The surface covered by this nanobody was a short, largely hydrophobic stretch of helix and the loop that followed it, with a few charged side chains around the edges. It belonged to a pyridoxamine 5'-phosphate oxidase N-terminal domain-containing protein from unclassified Candidatus Saccharibacteria.

Target: MEEIKAILSDNLIGTLATLNEDGSPWATPLHVFADDEALYWFSKDTHQHSLNIERDPRVAVTVWSQSGATRGAYVTGSATKLSAEETPAVLDIVVSAVGKIPPVFENTSAYRLPIGQINSSKSSENRWYFYT

Starting nanobody: QVQLQESGGGLVQAGGSLRLSCVASGRVDDNYAGVWFRQAPGKERKFVAAIENKSTLYAESVKGRFTISRDNAKNTVHLQMNSLKPEDTAVYYCHSVYEDTDDYYWGKGTQVTVSS

In silico complex, binder last:
């Protein structure tokens, strides 16, 4: 878990993988934020990856950094679109991390992906971490 | 550059009301999001409320008690705070964000103190 926070402190941009209606992959670069339990991002409801999640919540997120040694993380699981009532807690996370909120109000939602447990058999001894 | 100046803070007894104002000056676009955060002593900043166009968003702890509004003619965002509680004690910061840019601004803050 601390590995993901260290990566994001160096690079906020991750890649979100989602599934199109025909099952083909869709990859979207976006800002990723984290607390101790989950990854978060904000996207307009009309963006392709948002439409994909509405139909099929299975996703993968990859984050990586080259600050010092190259390191990264893969997080897989099911994404959840957060309600308006849940969104302020995520805004607190963002301001704590980067000192500003995203421009997120009209037709924009917060999304959550639990980080889950590390897969120690796949995780590199020194740089790459897999969570499911 | 945009500059934000808060006013309207002060000392009030529990159950009372205050109205905060945030005046934006400099280059100002009517379509920006107006935002309030607050910071209690020894704690991190917490979201309070936001307004963009006519859409509003409130932290659960203030919903029903606080109302955010915007006066575009005066480039001013207001926060009407009713039924104040001691846990509302904090420095309140105005924040503005412009869509499609990294431009963002914070005011210097105004102290609100709610005594029991």
């Amino acid at each position: 878990m601390e590995e993901i926070k260290a990566i994001l402190s160096d690079n906020l941009i991750g890649t979100l993988a989602t599934l199109n209606e025909d099952g083909s992959p869709w990859a979207t670069p976006l800002h990723v934020f984290a607390d101790d339990e989950a990854l978060y991002w904000f996207s307009k409801d009309t963006h392709q990856h948002s439409l994909n999640i509405e139909r099929d919540p299975r996703v993968a997120v990859t984050v990586w950094s080259q600050s010092g040694a190259t390191r990264g993380a893969y997080v897989t699981g099911s994404a959840t679109k957060l309600s308006a009532e849940e969104t302020p807690a995520v805004l607190d996370i963002v301001v704590s991390a980067v000192g500003k909120i995203p421009p997120v109000f009209e037709n924009t939602s917060a999304y959550r992906l639990p980080i889950g447990q590390i897969n120690s058999s796949k995780s590199s001894e020194n740089r790459w971490y897999f969570y499911t | 550059q945009v500059q934000l100046q808060e006013s309207g803070g002060g000392l009030v007894q529990a159950g009372g009301s205050l109205r905060l104002s945030c005046v934006a000056s400099g280059r100002v676009d009517d379509n920006y999001a107006g935002v309030w955060f607050r910071q209690a002593p020894g704690k991190e900043r917490k979201f309070v409320a936001a307004i963009e166009n006519k859409s509003t968003l409130y932290a659960e702890s203030v919903k029903g008690r606080f109302t955010i509004s915007r006066d575009n003619a005066k480039n001013t965002v207001h926060l009407q705070m009713n039924s104040l509680k001691p846990e509302d004690t904090a420095v309140y910061y105005c924040h503005s964000v412009y869509e499609d840019t990294d431009d963002y601004y914070w005011g210097k803050g105004t102290q609100v103190t709610v005594s029991s």

All structures and binding outcomes here were computed from models, with nothing measured. Residues are numbered sequentially along each chain, without an antibody numbering scheme.

At the start, the binder's framework residues F37, F47 and W106 lay against the target helix, at P88, L91 and V95. Along the target loop, binder V35 met I101, CDR2 gathered around F105, and CDR3 flanked K100. Each round mutated the parent, meaning the best design up to that point.

Round 1 introduced A33I in CDR1 and I51V in CDR2, and the variant was probably a much stronger binder than the starting design. Position 33 grazed target F105 both before and after, while V51 acquired a faint contact that isoleucine had lacked. Elsewhere, binder S55 settled against F105, and binder K46 formed a salt bridge with target D92. A better seating of the loops may explain the gain, though neither mutation could be credited separately. This variant became the parent.

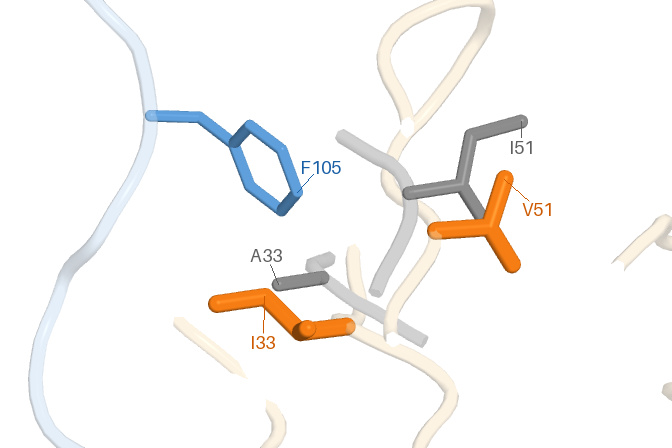
A33I and I51V beside target F105, with old side chains in gray, new ones in orange and target residues in blue. Here and below, any dashes link polar atoms that lie close in one sampled model; the discussion ignores those that don't recur across predictions.

Under A59P in CDR2 and V97P in CDR3, in round 2, predicted affinity fell steeply. P59 pressed more closely on target P88 than alanine had, and P97 kept valine's contact with target I101, but the salt bridge from binder K46 disappeared. Proline restricts the backbone and removes an amide hydrogen, which may have outweighed the closer packing. The parent stayed.

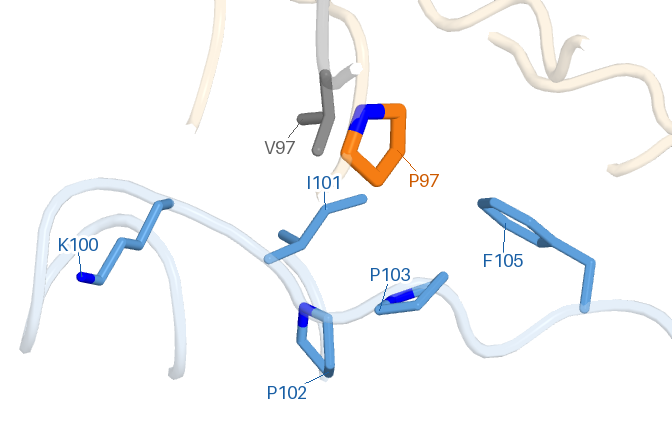
V97P with target K100, I101, P102, P103 and F105.

Round 3 combined V51T, S55M and Y104F, which appeared to have no real effect on modelled binding, so none was kept. Both CDR2 positions retained their contacts with target F105. In CDR3, phenylalanine lay on target G99 and K100 just as tyrosine had, suggesting that the hydroxyl was dispensable.

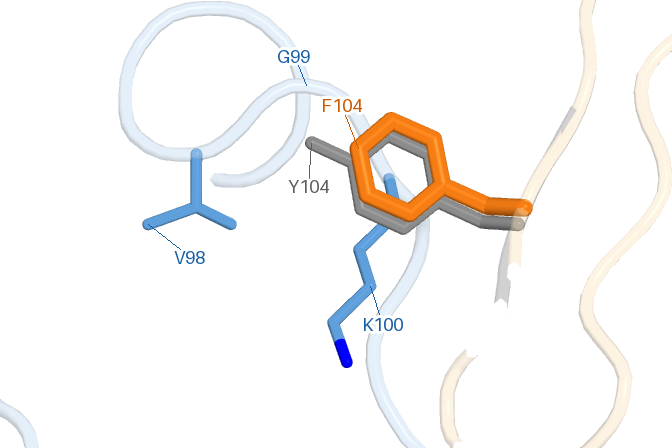
Y104F with target V98, G99 and K100.

The round 4 variant, with S55R and D102T, was probably far weaker than the parent and was discarded. Binder S55 had rested on target F105, and binder D102 had formed a salt bridge with target K100. Threonine cannot supply that charge, and arginine may have fitted poorly, but the complex could not be modelled reliably enough to tell.

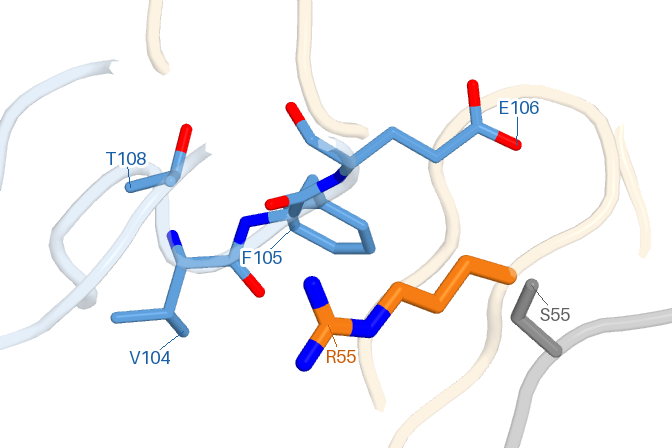
S55R with target V104, F105, E106 and T108.

Under S55M alone, in round 5, expected affinity held steady, as did the parent. Methionine leaned on target F105 as serine had. Evidently the position had room for a longer, flexible side chain, but extra hydrophobic surface earned nothing.

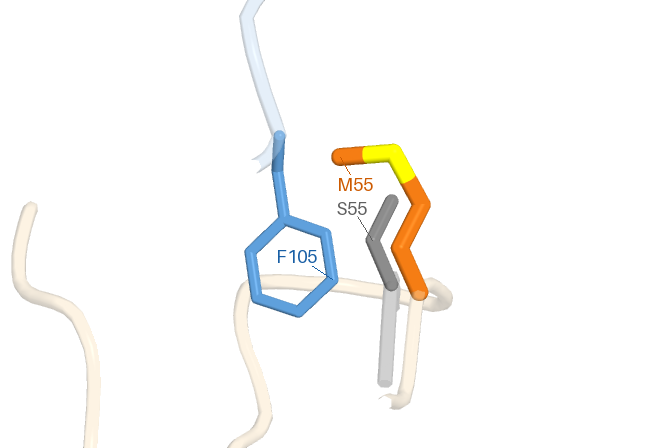
S55M beside target F105.

Round 6 brought A50S, S55R and T56A, which appeared to impair modelled binding severely and were dropped. R55 made a hydrogen bond to the backbone of target F105, but binder positions 50, 56 and 57 all lost touch with that residue, and the K46 salt bridge broke. New contacts from binder I33 and E99 did not compensate. The likely cost was the loosening of CDR2 around the aromatic ring.

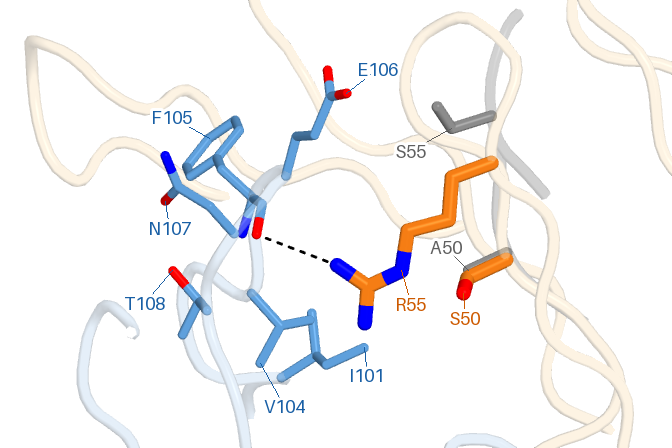
S55R and A50S with target I101, V104, F105, E106, N107 and T108.

With V97D and Y104E, the round 7 variant was probably much weaker than the parent, which was retained. Binder V97 had lain against target I101, and binder Y104 across G99 and K100. No trustworthy arrangement emerged for the mutant. Acids might seem suited to a nearby lysine, but here they replaced packing side chains, and burying charge is costly.

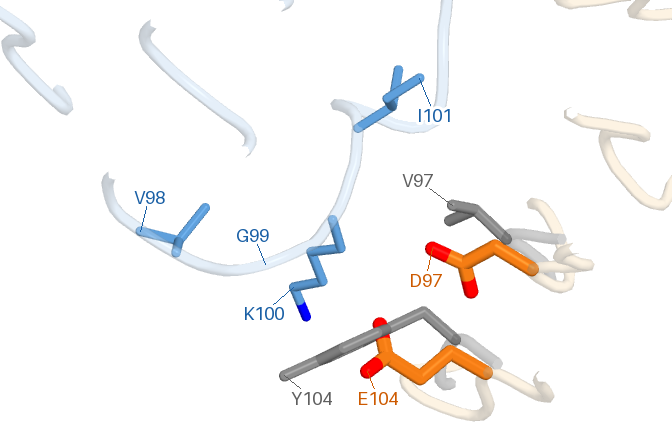
Y104E and V97D with target V98, G99, K100 and I101.

Under A59P and D102L, in round 8, predicted affinity went down, and the pair was rejected. Proline again drew closer to target P88, while leucine traded the salt bridge with target K100 for a glancing touch. Either the lost charge pair or the constrained backbone could have been responsible.

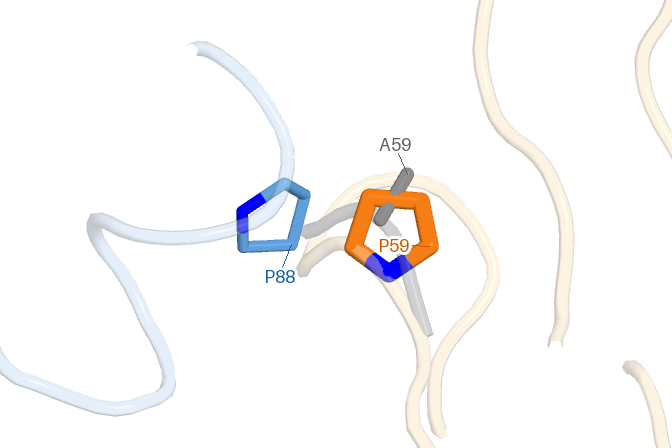
A59P beside target P88.

In round 9, S55T and D102E appeared to leave modelled binding about where it was. Binder E102 preserved the salt bridge with target K100 and reached P103, while binder T55 touched target E106 as well as F105. Binder I33 also gained contacts, a reminder that more contacts need not mean a better prediction. The parent was unchanged.

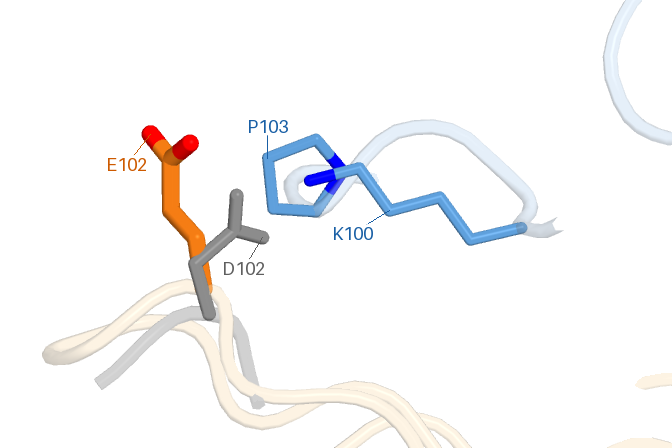
D102E with target K100 and P103.

Round 10 placed E52Y and S55F in CDR2, giving what was probably a far weaker binder than the parent. Both rings met target F105, and tyrosine packed on target E106, where glutamate had faced a like charge. However, binder A50 lost its hold on F105, suggesting that the added bulk crowded the site. Neither mutation went forward.

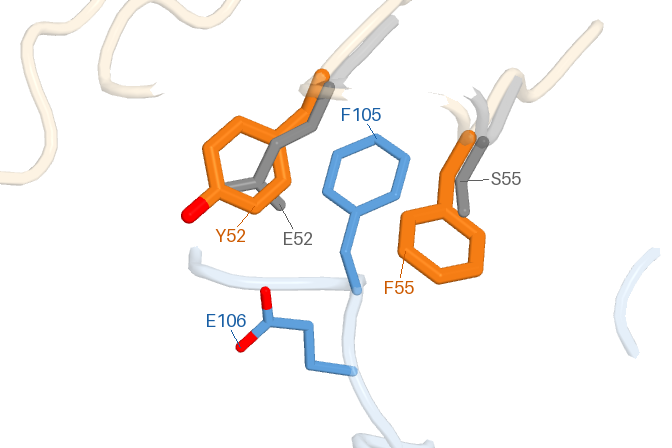
E52Y and S55F with target F105 and E106.

Under E52L alone, in round 11, expected affinity dropped sharply, so the parent remained. Leucine also removed the like-charge pairing and packed on target F105 and E106. Binder K54 and S55 gained hydrogen bonds to E106, but binder A50 and S55 left F105, and the K46 salt bridge was lost. A hydrophobic residue at 52 seemed to disturb its neighbors' fit.

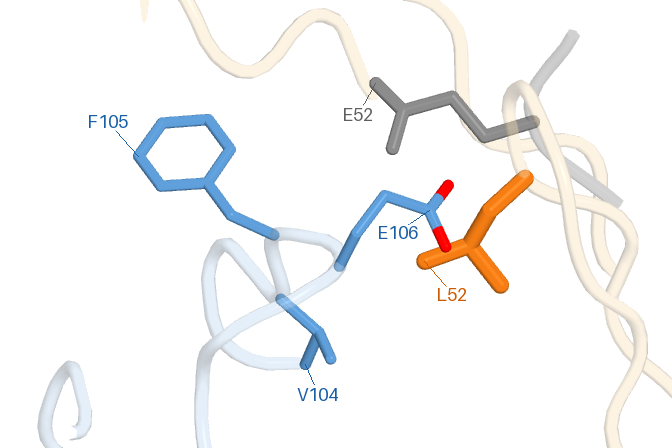
E52L with target V104, F105 and E106.

Round 12 combined E52Q, S55E and Y98H, which appeared to improve modelled binding. Glutamine stayed on target F105 without bringing a negative charge near E106. Binder E55 kept the F105 contact and added a hydrogen bond to the E106 backbone. Position 98 made no lasting contact before or after, although its CDR3 neighbors V97 and D102 now packed on target K100. All three mutations entered the new parent.

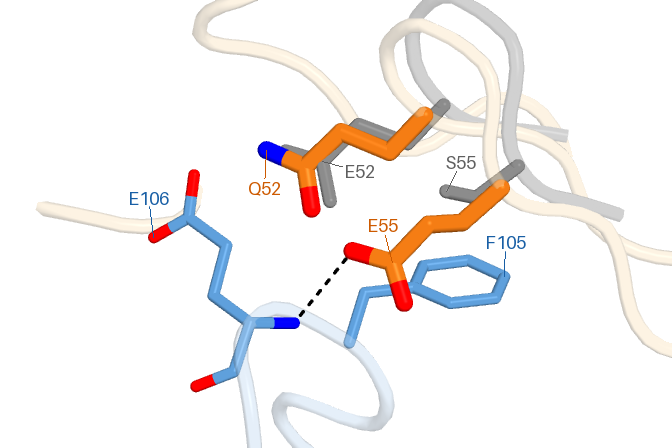
E52Q and S55E with target F105 and E106.

The round 13 reversion, Q52E, was probably as good a binder as the parent, which kept its glutamine. Contact with target F105 persisted, and the like charge near E106 returned at no evident cost. The preceding gain therefore more likely came from S55E, Y98H or both.

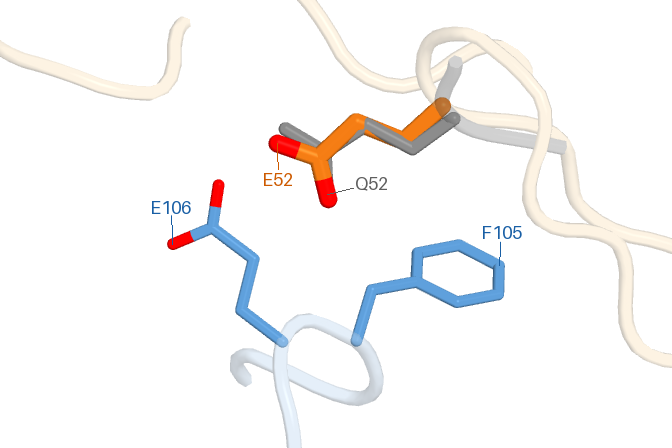
Q52E with target F105 and E106.

Under A59L, in round 14, predicted affinity went up, and this variant became the parent. Leucine, like alanine, only brushed target P88, so the contacts did not explain the improvement.

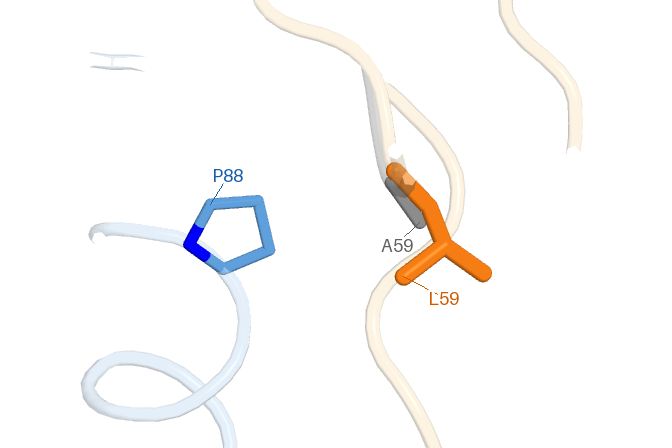
A59L beside target P88.

In round 15, V51L, L59D and Y104V appeared to impair modelled binding and were not kept. Positions 51 and 59 retained their faint contacts with target F105 and P88. Binder V104 still met target K100 but no longer reached G99. Binder F37 left target I101 as F47 and V97 moved onto it, and D102 stopped packing on K100. Losing the ring at 104 or the favorable leucine at 59 could each have contributed.

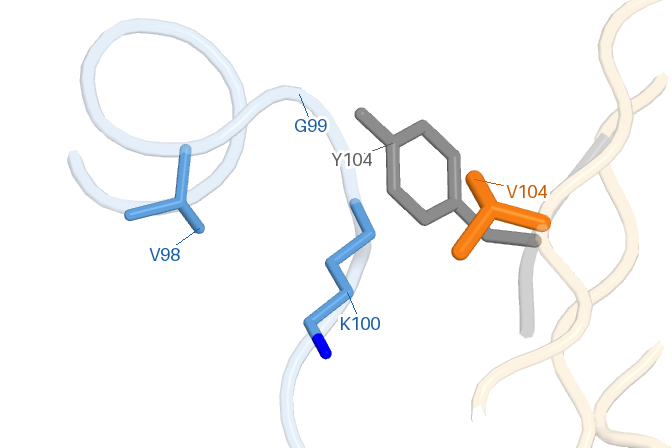
Y104V with target V98, G99 and K100.

The best design overall was thus the round 14 variant, carrying A33I, I51V, E52Q, S55E, A59L and Y98H. It had a confidently modelled interface and was predicted to bind far better than the start.

Final nanobody: QVQLQESGGGLVQAGGSLRLSCVASGRVDDNYIGVWFRQAPGKERKFVAAVQNKETLYLESVKGRFTISRDNAKNTVHLQMNSLKPEDTAVYYCHSVHEDTDDYYWGKGTQVTVSS

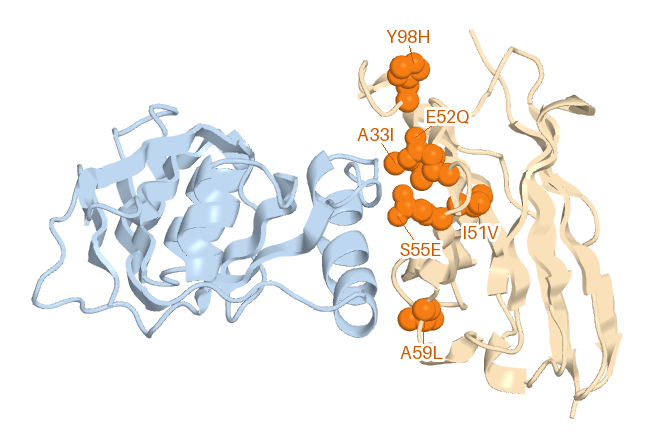
The whole final complex, with the target pale blue, the binder pale orange and side chains that differ from the start as orange spheres.

Taken together, the predictions favored a close hydrophobic fit around target I101 and F105, supplied by binder I33, V35, A50 and L57. Binder F37, F47 and W106 covered the helix and H95 bonded to the I101 backbone, although these four were never varied. Beside F105, the models preferred polar glutamine or glutamate at binder position 52. Position 55 tolerated serine, threonine or methionine, and held glutamate with a backbone hydrogen bond in the best design. Near target K100, the favored designs kept valine at 97, an acid at 102 and an aromatic ring at 104, while leucine was preferred at 59 near P88.

The clearest thing to avoid was leucine at 52, the only mutation predicted to weaken binding on its own. With less certainty, since they came in combinations, the predictions also argued against aromatics at 52 and 55, arginine at 55, proline at 59 or 97, acids at 97 or 104, and removing the charge at 102.